Mutating an antibody against malonate semialdehyde decarboxylase

The target is a bacterial enzyme, malonate semialdehyde decarboxylase, and the binder is an antibody Fv.

Target sequence: MTEGRSDKEIKNIMDTVQDCSVEAFSVPIRDRYQIVTEHKPGRMILLDTGLGFERSEEAIVIQVFTSPRATINKNKFYKLLSKKLQENCNLDPKDLLISVMTNTDVDWSFGFGETQYLSGELPKDDKS

Starting antibody: VH: QVQLQESGAEVMKPGASVKISCKATGYVFKRSAVEWMKQRPGGGLEYIGEIKPRRGKTYYNEKFKGKATFTADTSSNTAYMQLSSLTSEDSAVYYCARWEEEEEYWGQGTTLTVSS VL: DIELTQSPATLSVTPGDSVSLSCRASQSIRDYLHWYQQKSHEPPRLLIKYATELASGIPSRFSGSGSGTDFTLSINSVETEDFGMYFCGQSYRVQQTFGGGTKLEIK

Here is the predicted structure of the unmutated complex.
Amino acid sequence: MTEGRSDKEIKNIMDTVQDCSVEAFSVPIRDRYQIVTEHKPGRMILLDTGLGFERSEEAIVIQVFTSPRATINKNKFYKLLSKKLQENCNLDPKDLLISVMTNTDVDWSFGFGETQYLSGELPKDDKS
Amino acid sequence: QVQLQESGAEVMKPGASVKISCKATGYVFKRSAVEWMKQRPGGGLEYIGEIKPRRGKTYYNEKFKGKATFTADTSSNTAYMQLSSLTSEDSAVYYCARWEEEEEYWGQGTTLTVSS
Amino acid sequence: DIELTQSPATLSVTPGDSVSLSCRASQSIRDYLHWYQQKSHEPPRLLIKYATELASGIPSRFSGSGSGTDFTLSINSVETEDFGMYFCGQSYRVQQTFGGGTKLEIK
Repeated sequence: MTEGRSDKEIKNIMDTVQDCSVEAFSVPIRDRYQIVTEHKPGRMILLDTGLGFERSEEAIVIQVFTSPRATINKNKFYKLLSKKLQENCNLDPKDLLISVMTNTDVDWSFGFGETQYLSGELPKDDKS
Repeated sequence: QVQLQESGAEVMKPGASVKISCKATGYVFKRSAVEWMKQRPGGGLEYIGEIKPRRGKTYYNEKFKGKATFTADTSSNTAYMQLSSLTSEDSAVYYCARWEEEEEYWGQGTTLTVSS
Repeated sequence: DIELTQSPATLSVTPGDSVSLSCRASQSIRDYLHWYQQKSHEPPRLLIKYATELASGIPSRFSGSGSGTDFTLSINSVETEDFGMYFCGQSYRVQQTFGGGTKLEIK
């Protein structure tokens, strides 16, 4: 996101994203890993790919790394996040860009140089 | 040190309009909103809405749509609220407020009296 | 709109007493509940932010607890300067709302 949001606004964005992830993807509450990056003006170029709208400088990009998710759950996530960010944070729907990147259980190491999904310390999630 | 200075008390006739100012000192306007609240005598606080000064993006409580209009002048670090078609129900103290660095700062309040 | 219900409406106490004020939200607001003190002819003053965090310059006799829908402001050993109105407010939604207030008065 472009810099200049207050800590209050950023907290609400982060909490809203987590709530939507829990509802749409059924993730555990403690499965929360979020990094906010702020960019100086002019360091985010977000066009419309010809869809016919213009974003404001309040635009945010949500990048999600997750185990495979069904199309219906991804679509639910997009709709829910757009609605909740508007309700909670007054974010214009045109200013929300979402990209989901799918990986697998072996692609995660939560610490200690181990793969906790493979070791059995965490439950495997073939659909999540 | 953030301070919010509101314009002075106003006495107005029914049907008139008034413009209340809120000048920020101790910081430069950012993308964060300036919030406006109403407090009638003996009453609680009521949120009117907010304006983000940089691009003028607003949010209005439905009760105040058509009553309140927000503007801002970033060159003077000042936000404004105009109240139109005044009635006795508009008699109240009006506050501006802003969150900065996890603290909330309030203006001193502007008393509006609407009487014939 | 998220409604905030404060109770009691009035607390009459003697300096040195300990008190608790309640604020209940009509739906979950996580920890987005703030407590304010307002004395006569003054703007509200932030006491507690995000349910439990003491605002800058506020005495440690003030504390907050709760999350979700039920929140409590506690004042340990009330001092004479603590009398006045107390409001809760939520910022979970962009449509902010406030409780009706609790008056803390001398007995």

The site includes a helical face running from target Asp7 to Asp19, another helix bearing Glu87 and Asn88, and loops carrying Gly4, Glu57, Glu58 and Asn90. Numbering is sequential along each chain, and antibody residues are marked heavy or light. Every structure and every effect on binding described here comes from computation, not measurement. Each candidate is built from the best design so far, the incumbent, and compared with it.

1. What does light Tyr50Gln do in CDR-L2? Result: predicted affinity is essentially unchanged, so the starting design remains the incumbent. The tyrosine rests against target Lys11, which glutamine only grazes, and a salt bridge from heavy Glu35 to target Lys8 also disappears. The contacts do not explain why these losses cost so little.

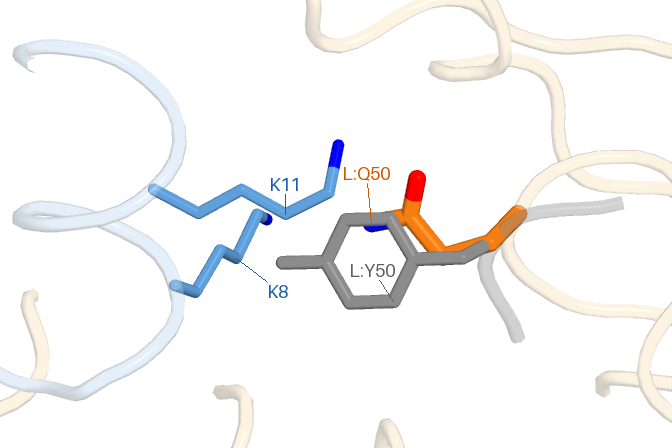
Light Tyr50Gln is shown with target Lys8 and Lys11, the old side chain in gray, the new in orange and the target residues in blue. Here and below, any dashes link polar atoms that lie close in one sampled model; the description keeps to bonds found in a majority of the models.

2. How does heavy Trp99Tyr, in CDR-H3, fare? Result: predicted affinity holds steady, and the incumbent stays. Either ring lies against target Lys8, suggesting that the smaller aromatic can do the same job. A backbone hydrogen bond from light Tyr92 to target Asn12 is lost without evident penalty.

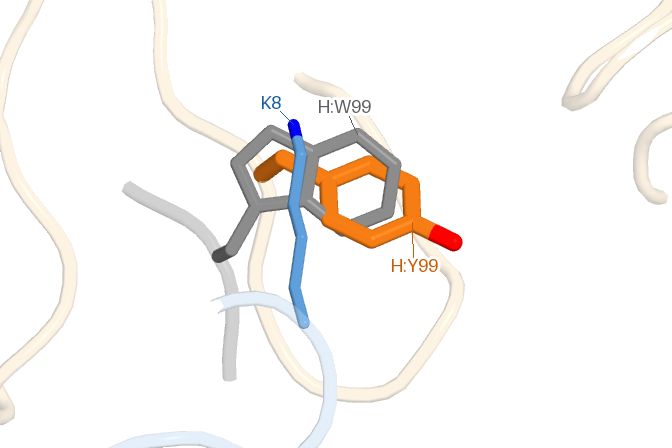
Heavy Trp99Tyr is shown with target Lys8.

3. What follows from light Ser91Asp in CDR-L3? Result: predicted affinity increases, and this candidate becomes the incumbent. Serine hardly reaches target Lys8 and Asn12, whereas aspartate forms a salt bridge with Lys8. Giving that positive side chain a negative partner is the likely source of the gain.

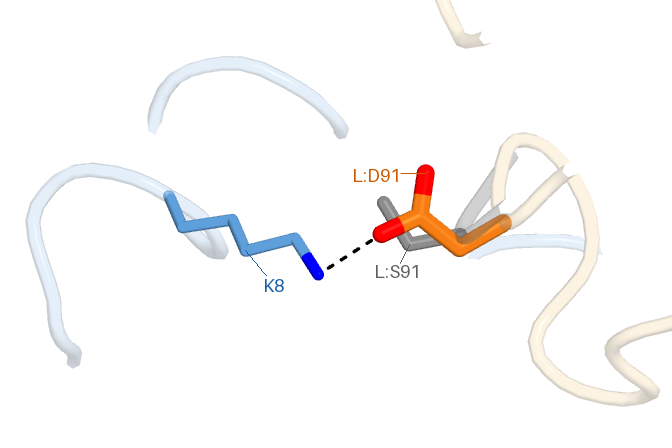
Light Ser91Asp appears with target Lys8.

4. What happens with heavy Arg55Leu in CDR-H2? Result: there is no appreciable change in predicted affinity, and arginine is kept. Leucine gives up the salt bridge to target Glu57 but sits against both Glu57 and Glu58, which may compensate. Elsewhere, heavy Arg31 loses contact with target Arg5.

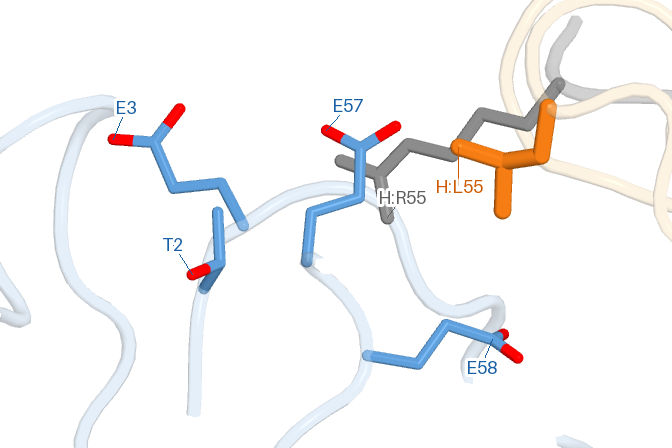
Heavy Arg55Leu is drawn with target Thr2, Glu3, Glu57 and Glu58.

5. What is the effect of heavy Lys30His in CDR-H1? Result: predicted affinity stays level, and the mutation is not adopted. Neither lysine nor histidine makes a lasting contact with the target, so the swap probably goes unfelt at the interface.

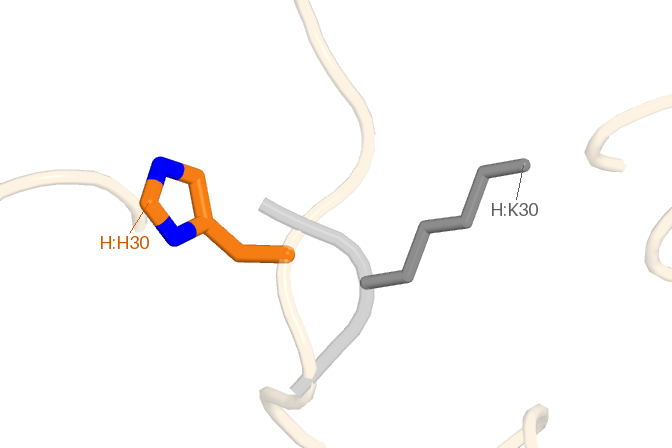
Heavy Lys30His is shown with no target residue near enough to draw.

6. How does light Tyr32Ser + light Tyr92Leu, spanning CDR-L1 and CDR-L3, compare? Result: predicted affinity decreases, and both tyrosines stay. Light Tyr32 lies against target Asn12 and Asp15, hydrogen bonding to Asp15 and to the backbone of Lys11 and Asn12; the short serine sustains none of this. Light Tyr92 hydrogen bonds to target Asp19 and, through its own backbone, to Asn12, while leaning on Asn88; leucine merely brushes the two asparagines. Stripping rings and hydrogen bonds from this helical face plausibly explains the loss, though neither mutation is tested alone.

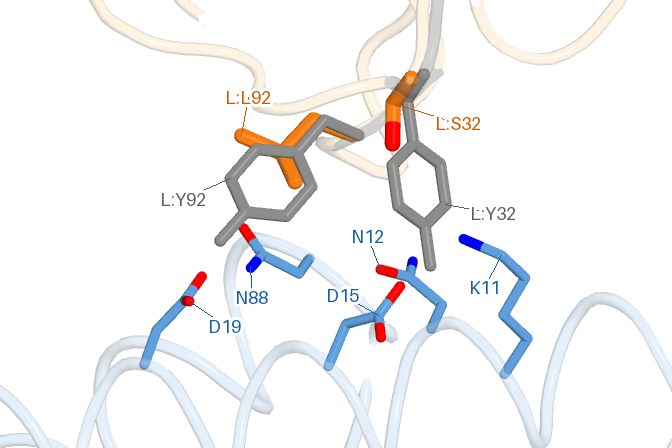
Light Tyr32Ser + light Tyr92Leu is shown with target Lys11, Asn12, Asp15, Asp19 and Asn88.

7. What comes of heavy Arg31Lys + light Tyr50Trp, in CDR-H1 and CDR-L2? Result: the pair increases predicted affinity, and both mutations enter the incumbent. Heavy Lys31 still lies along target Gly4, Arg5 and Ser6, but lacks arginine's hydrogen bond to the Arg5 backbone. Light Trp50 covers target Lys8 as well as Lys11. A broad ring suits the long hydrocarbon stems of lysines, but the credit cannot be assigned to either mutation separately.

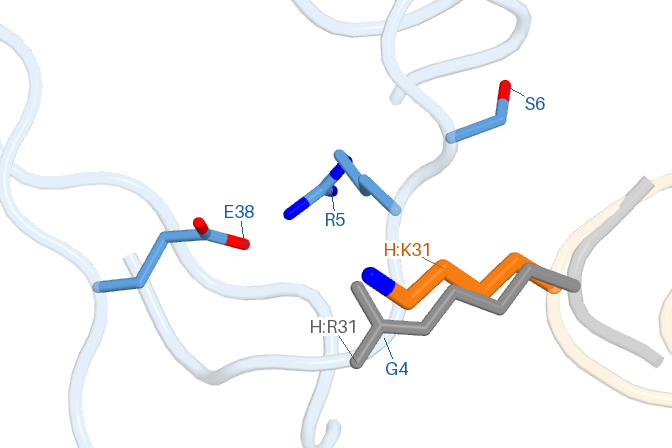
Heavy Arg31Lys appears with target Gly4, Arg5, Ser6 and Glu38.

8. What does heavy Arg55Leu do on this incumbent? Result: predicted affinity decreases, so arginine remains. Leucine again touches target Glu57 and Glu58, but here it forfeits a hydrogen bond to the Glu57 backbone along with the salt bridge. Heavy Thr58 and Tyr59 also lose contacts with target Asn90, and light Val94 loses its backbone hydrogen bond to target Asn88. Heavy Glu35 regains its bridge to target Lys8, while heavy Glu102 approaches the similarly charged target Asp7. This wider disturbance may be why a mutation tolerated in candidate 4 now carries a cost.

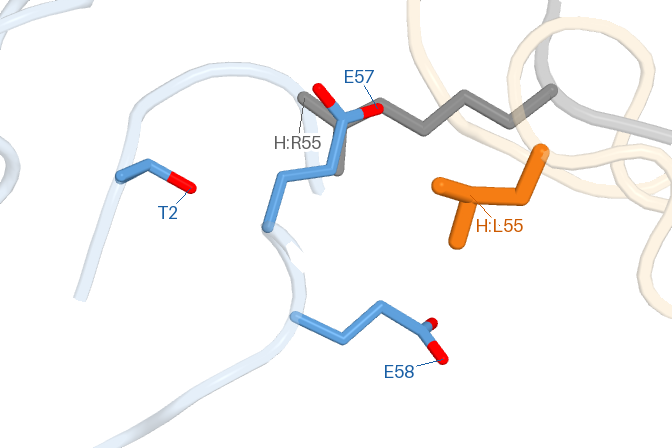
Heavy Arg55Leu is shown with target Thr2, Glu57 and Glu58.

9. And how does heavy Lys30His behave on this incumbent? Result: once again predicted affinity is about the same, and lysine stays. Neither side chain engages the target steadily. Heavy Arg55 loses its hydrogen bond to the backbone of target Glu57, which suggests that this bond alone matters little.

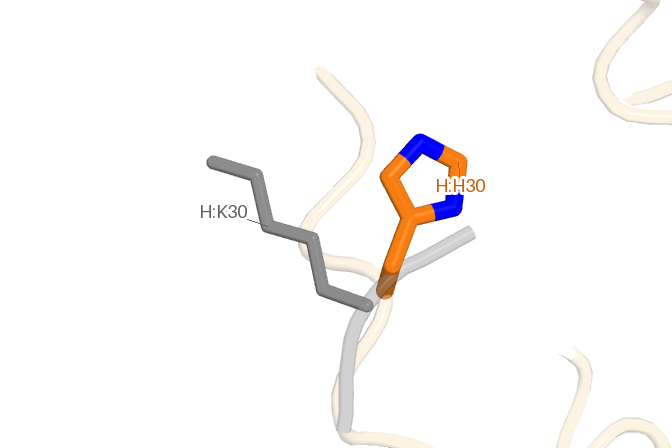
Heavy Lys30His appears without target residues, none being close enough to draw.

10. What about heavy Lys52Asn + light Val94Asn, in CDR-H2 and CDR-L3? Result: predicted affinity decreases sharply, and the incumbent stands. Heavy Lys52 forms salt bridges with target Glu9 and Glu58. Light Val94 bonds backbone to backbone with target Glu87 and Asn88 and rests against Asn90. The mutant cannot be placed reliably on the target, so its contacts are unknown. Neutral asparagine cannot replace lysine's salt bridges, but either mutation, or both, could be responsible.

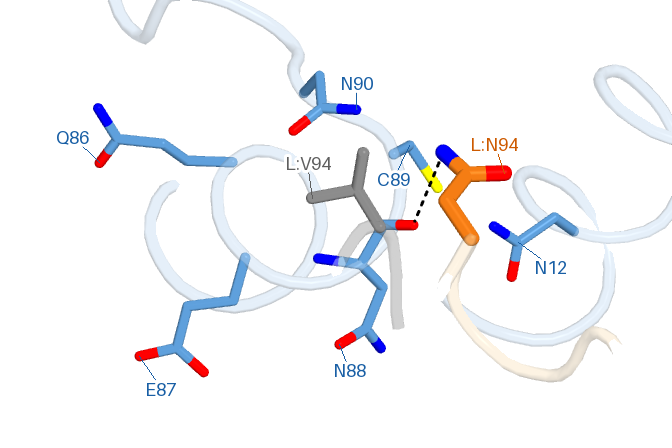
Light Val94Asn is drawn with target Asn12, Gln86, Glu87, Asn88, Cys89 and Asn90.

11. What does light Tyr92Trp do in CDR-L3? Result: an increase in predicted affinity makes this the incumbent. Tryptophan gives up tyrosine's hydrogen bond to target Asp19, keeps the backbone bond to Asn12, and spreads across Asn12, Asp15, Thr16, Asp19 and Asn88. The broader coverage apparently outweighs the lost bond, even on a polar surface. Heavy Arg55 also loses its hydrogen bond to the target Glu57 backbone.

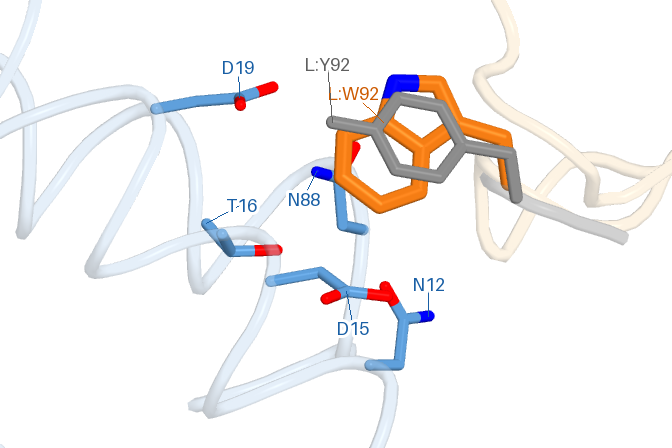
Light Tyr92Trp is shown with target Asn12, Asp15, Thr16, Asp19 and Asn88.

12. How does heavy Phe29Thr + heavy Lys31Glu, both in CDR-H1, fare? Result: predicted affinity increases, and both mutations are carried forward. Heavy position 29 has no persistent target contact before or after. Heavy Glu31 touches only target Gly4, where lysine also reaches Arg5 and Ser6. These contacts do not explain the gain; a change in loop shape or local charge is possible.

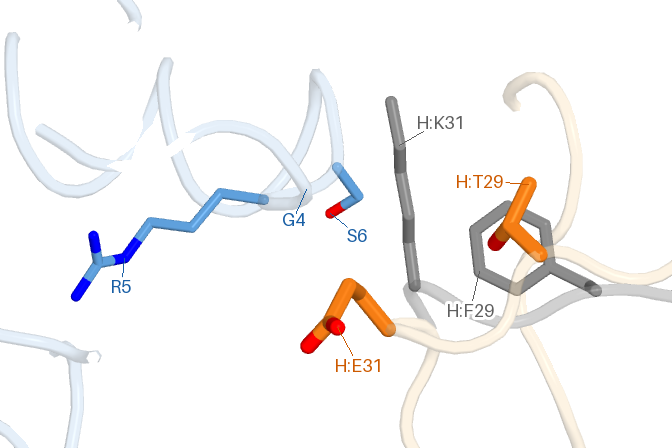
Heavy Phe29Thr + heavy Lys31Glu appears with target Gly4, Arg5 and Ser6.

13. What follows from heavy Glu31Met + light Arg30Gln, in CDR-H1 and CDR-L1? Result: there is a large decrease in predicted affinity, and neither mutation is kept. Methionine extends the contact from target Gly4 to Thr2 and Arg5. Glutamine replaces arginine's salt bridges to target Asp15 and Asp19 with a hydrogen bond to Asp19. Light Tyr32 gains a hydrogen bond to target Asn12, but heavy Arg55 loses its bridge to target Glu57, and heavy Lys57 and Thr58 lose contacts with target Glu58 and Asn90, respectively. Lost charge pairing is a plausible cause, although the mutations are not separated.

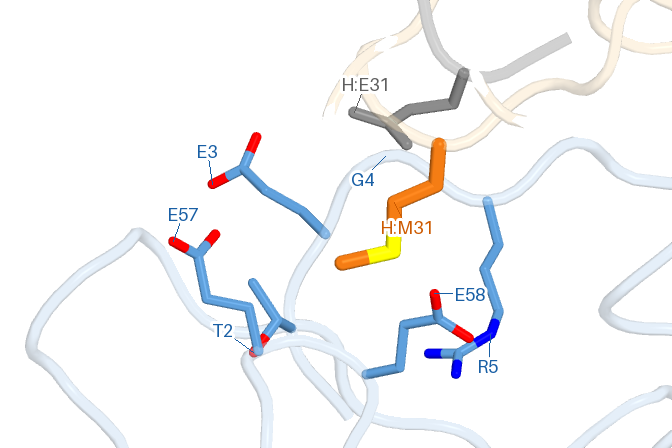
Heavy Glu31Met is drawn with target Thr2, Glu3, Gly4, Arg5, Glu57 and Glu58.

14. What is the effect of heavy Tyr59Asn in CDR-H2? Result: the mutation decreases predicted affinity, and tyrosine stays. Its ring lies against target Asn90, which the shorter asparagine scarcely reaches. Backbone hydrogen bonds from heavy Thr58 to target Asn90 and from light Val94 to target Asn88 also go, although that valine gains packing against target Asn88 and Cys89. The ring probably helps hold this region in position.

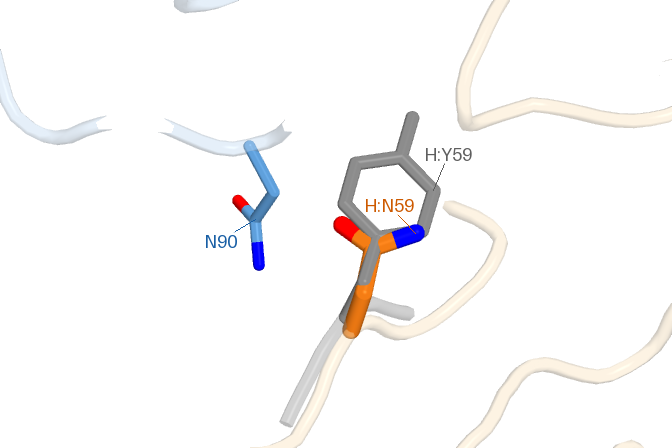
Heavy Tyr59Asn is shown with target Asn90.

The best design overall is candidate 12, with a confidently modelled interface and predicted affinity far above that of the starting antibody. Relative to the start, it carries heavy Phe29Thr + heavy Arg31Glu + light Tyr50Trp + light Ser91Asp + light Tyr92Trp.

Final antibody: VH: QVQLQESGAEVMKPGASVKISCKATGYVTKESAVEWMKQRPGGGLEYIGEIKPRRGKTYYNEKFKGKATFTADTSSNTAYMQLSSLTSEDSAVYYCARWEEEEEYWGQGTTLTVSS VL: DIELTQSPATLSVTPGDSVSLSCRASQSIRDYLHWYQQKSHEPPRLLIKWATELASGIPSRFSGSGSGTDFTLSINSVETEDFGMYFCGQDWRVQQTFGGGTKLEIK

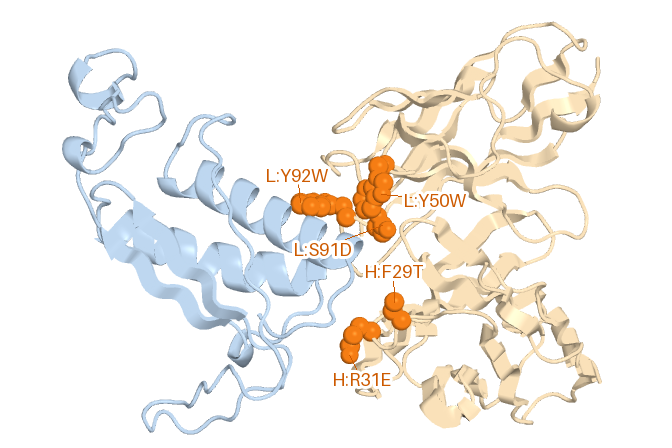
The whole final complex is shown with the target in pale blue, the antibody in pale orange and the side chains that differ from the start as orange spheres.

So what does this target want? The predictions favor charges matched patch by patch. Target Lys8 takes an acid at light 91. The acidic loop at target Glu57 and Glu58 meets basic residues at heavy 52, 54, 55 and 57, and target Asp15 and Asp19 meet light Arg30.

They also favor aromatic coverage: tryptophan at light 92 across the helical surface, and tyrosine at heavy 59 against target Asn90. Either tryptophan or tyrosine serves at heavy 99. Light Arg30, Tyr32, Trp50 and Val94 and heavy Thr29, Glu31 and Lys52 all belong to the favored design, but are tested only through paired mutations.

The predictions argue against shrinking the ring at heavy 59, or those at light 32 and 92 together, and for caution in neutralizing the basic residues that face the acidic patches. As heavy Arg55Leu shows, a mutation tolerated in one design can decrease predicted affinity in another.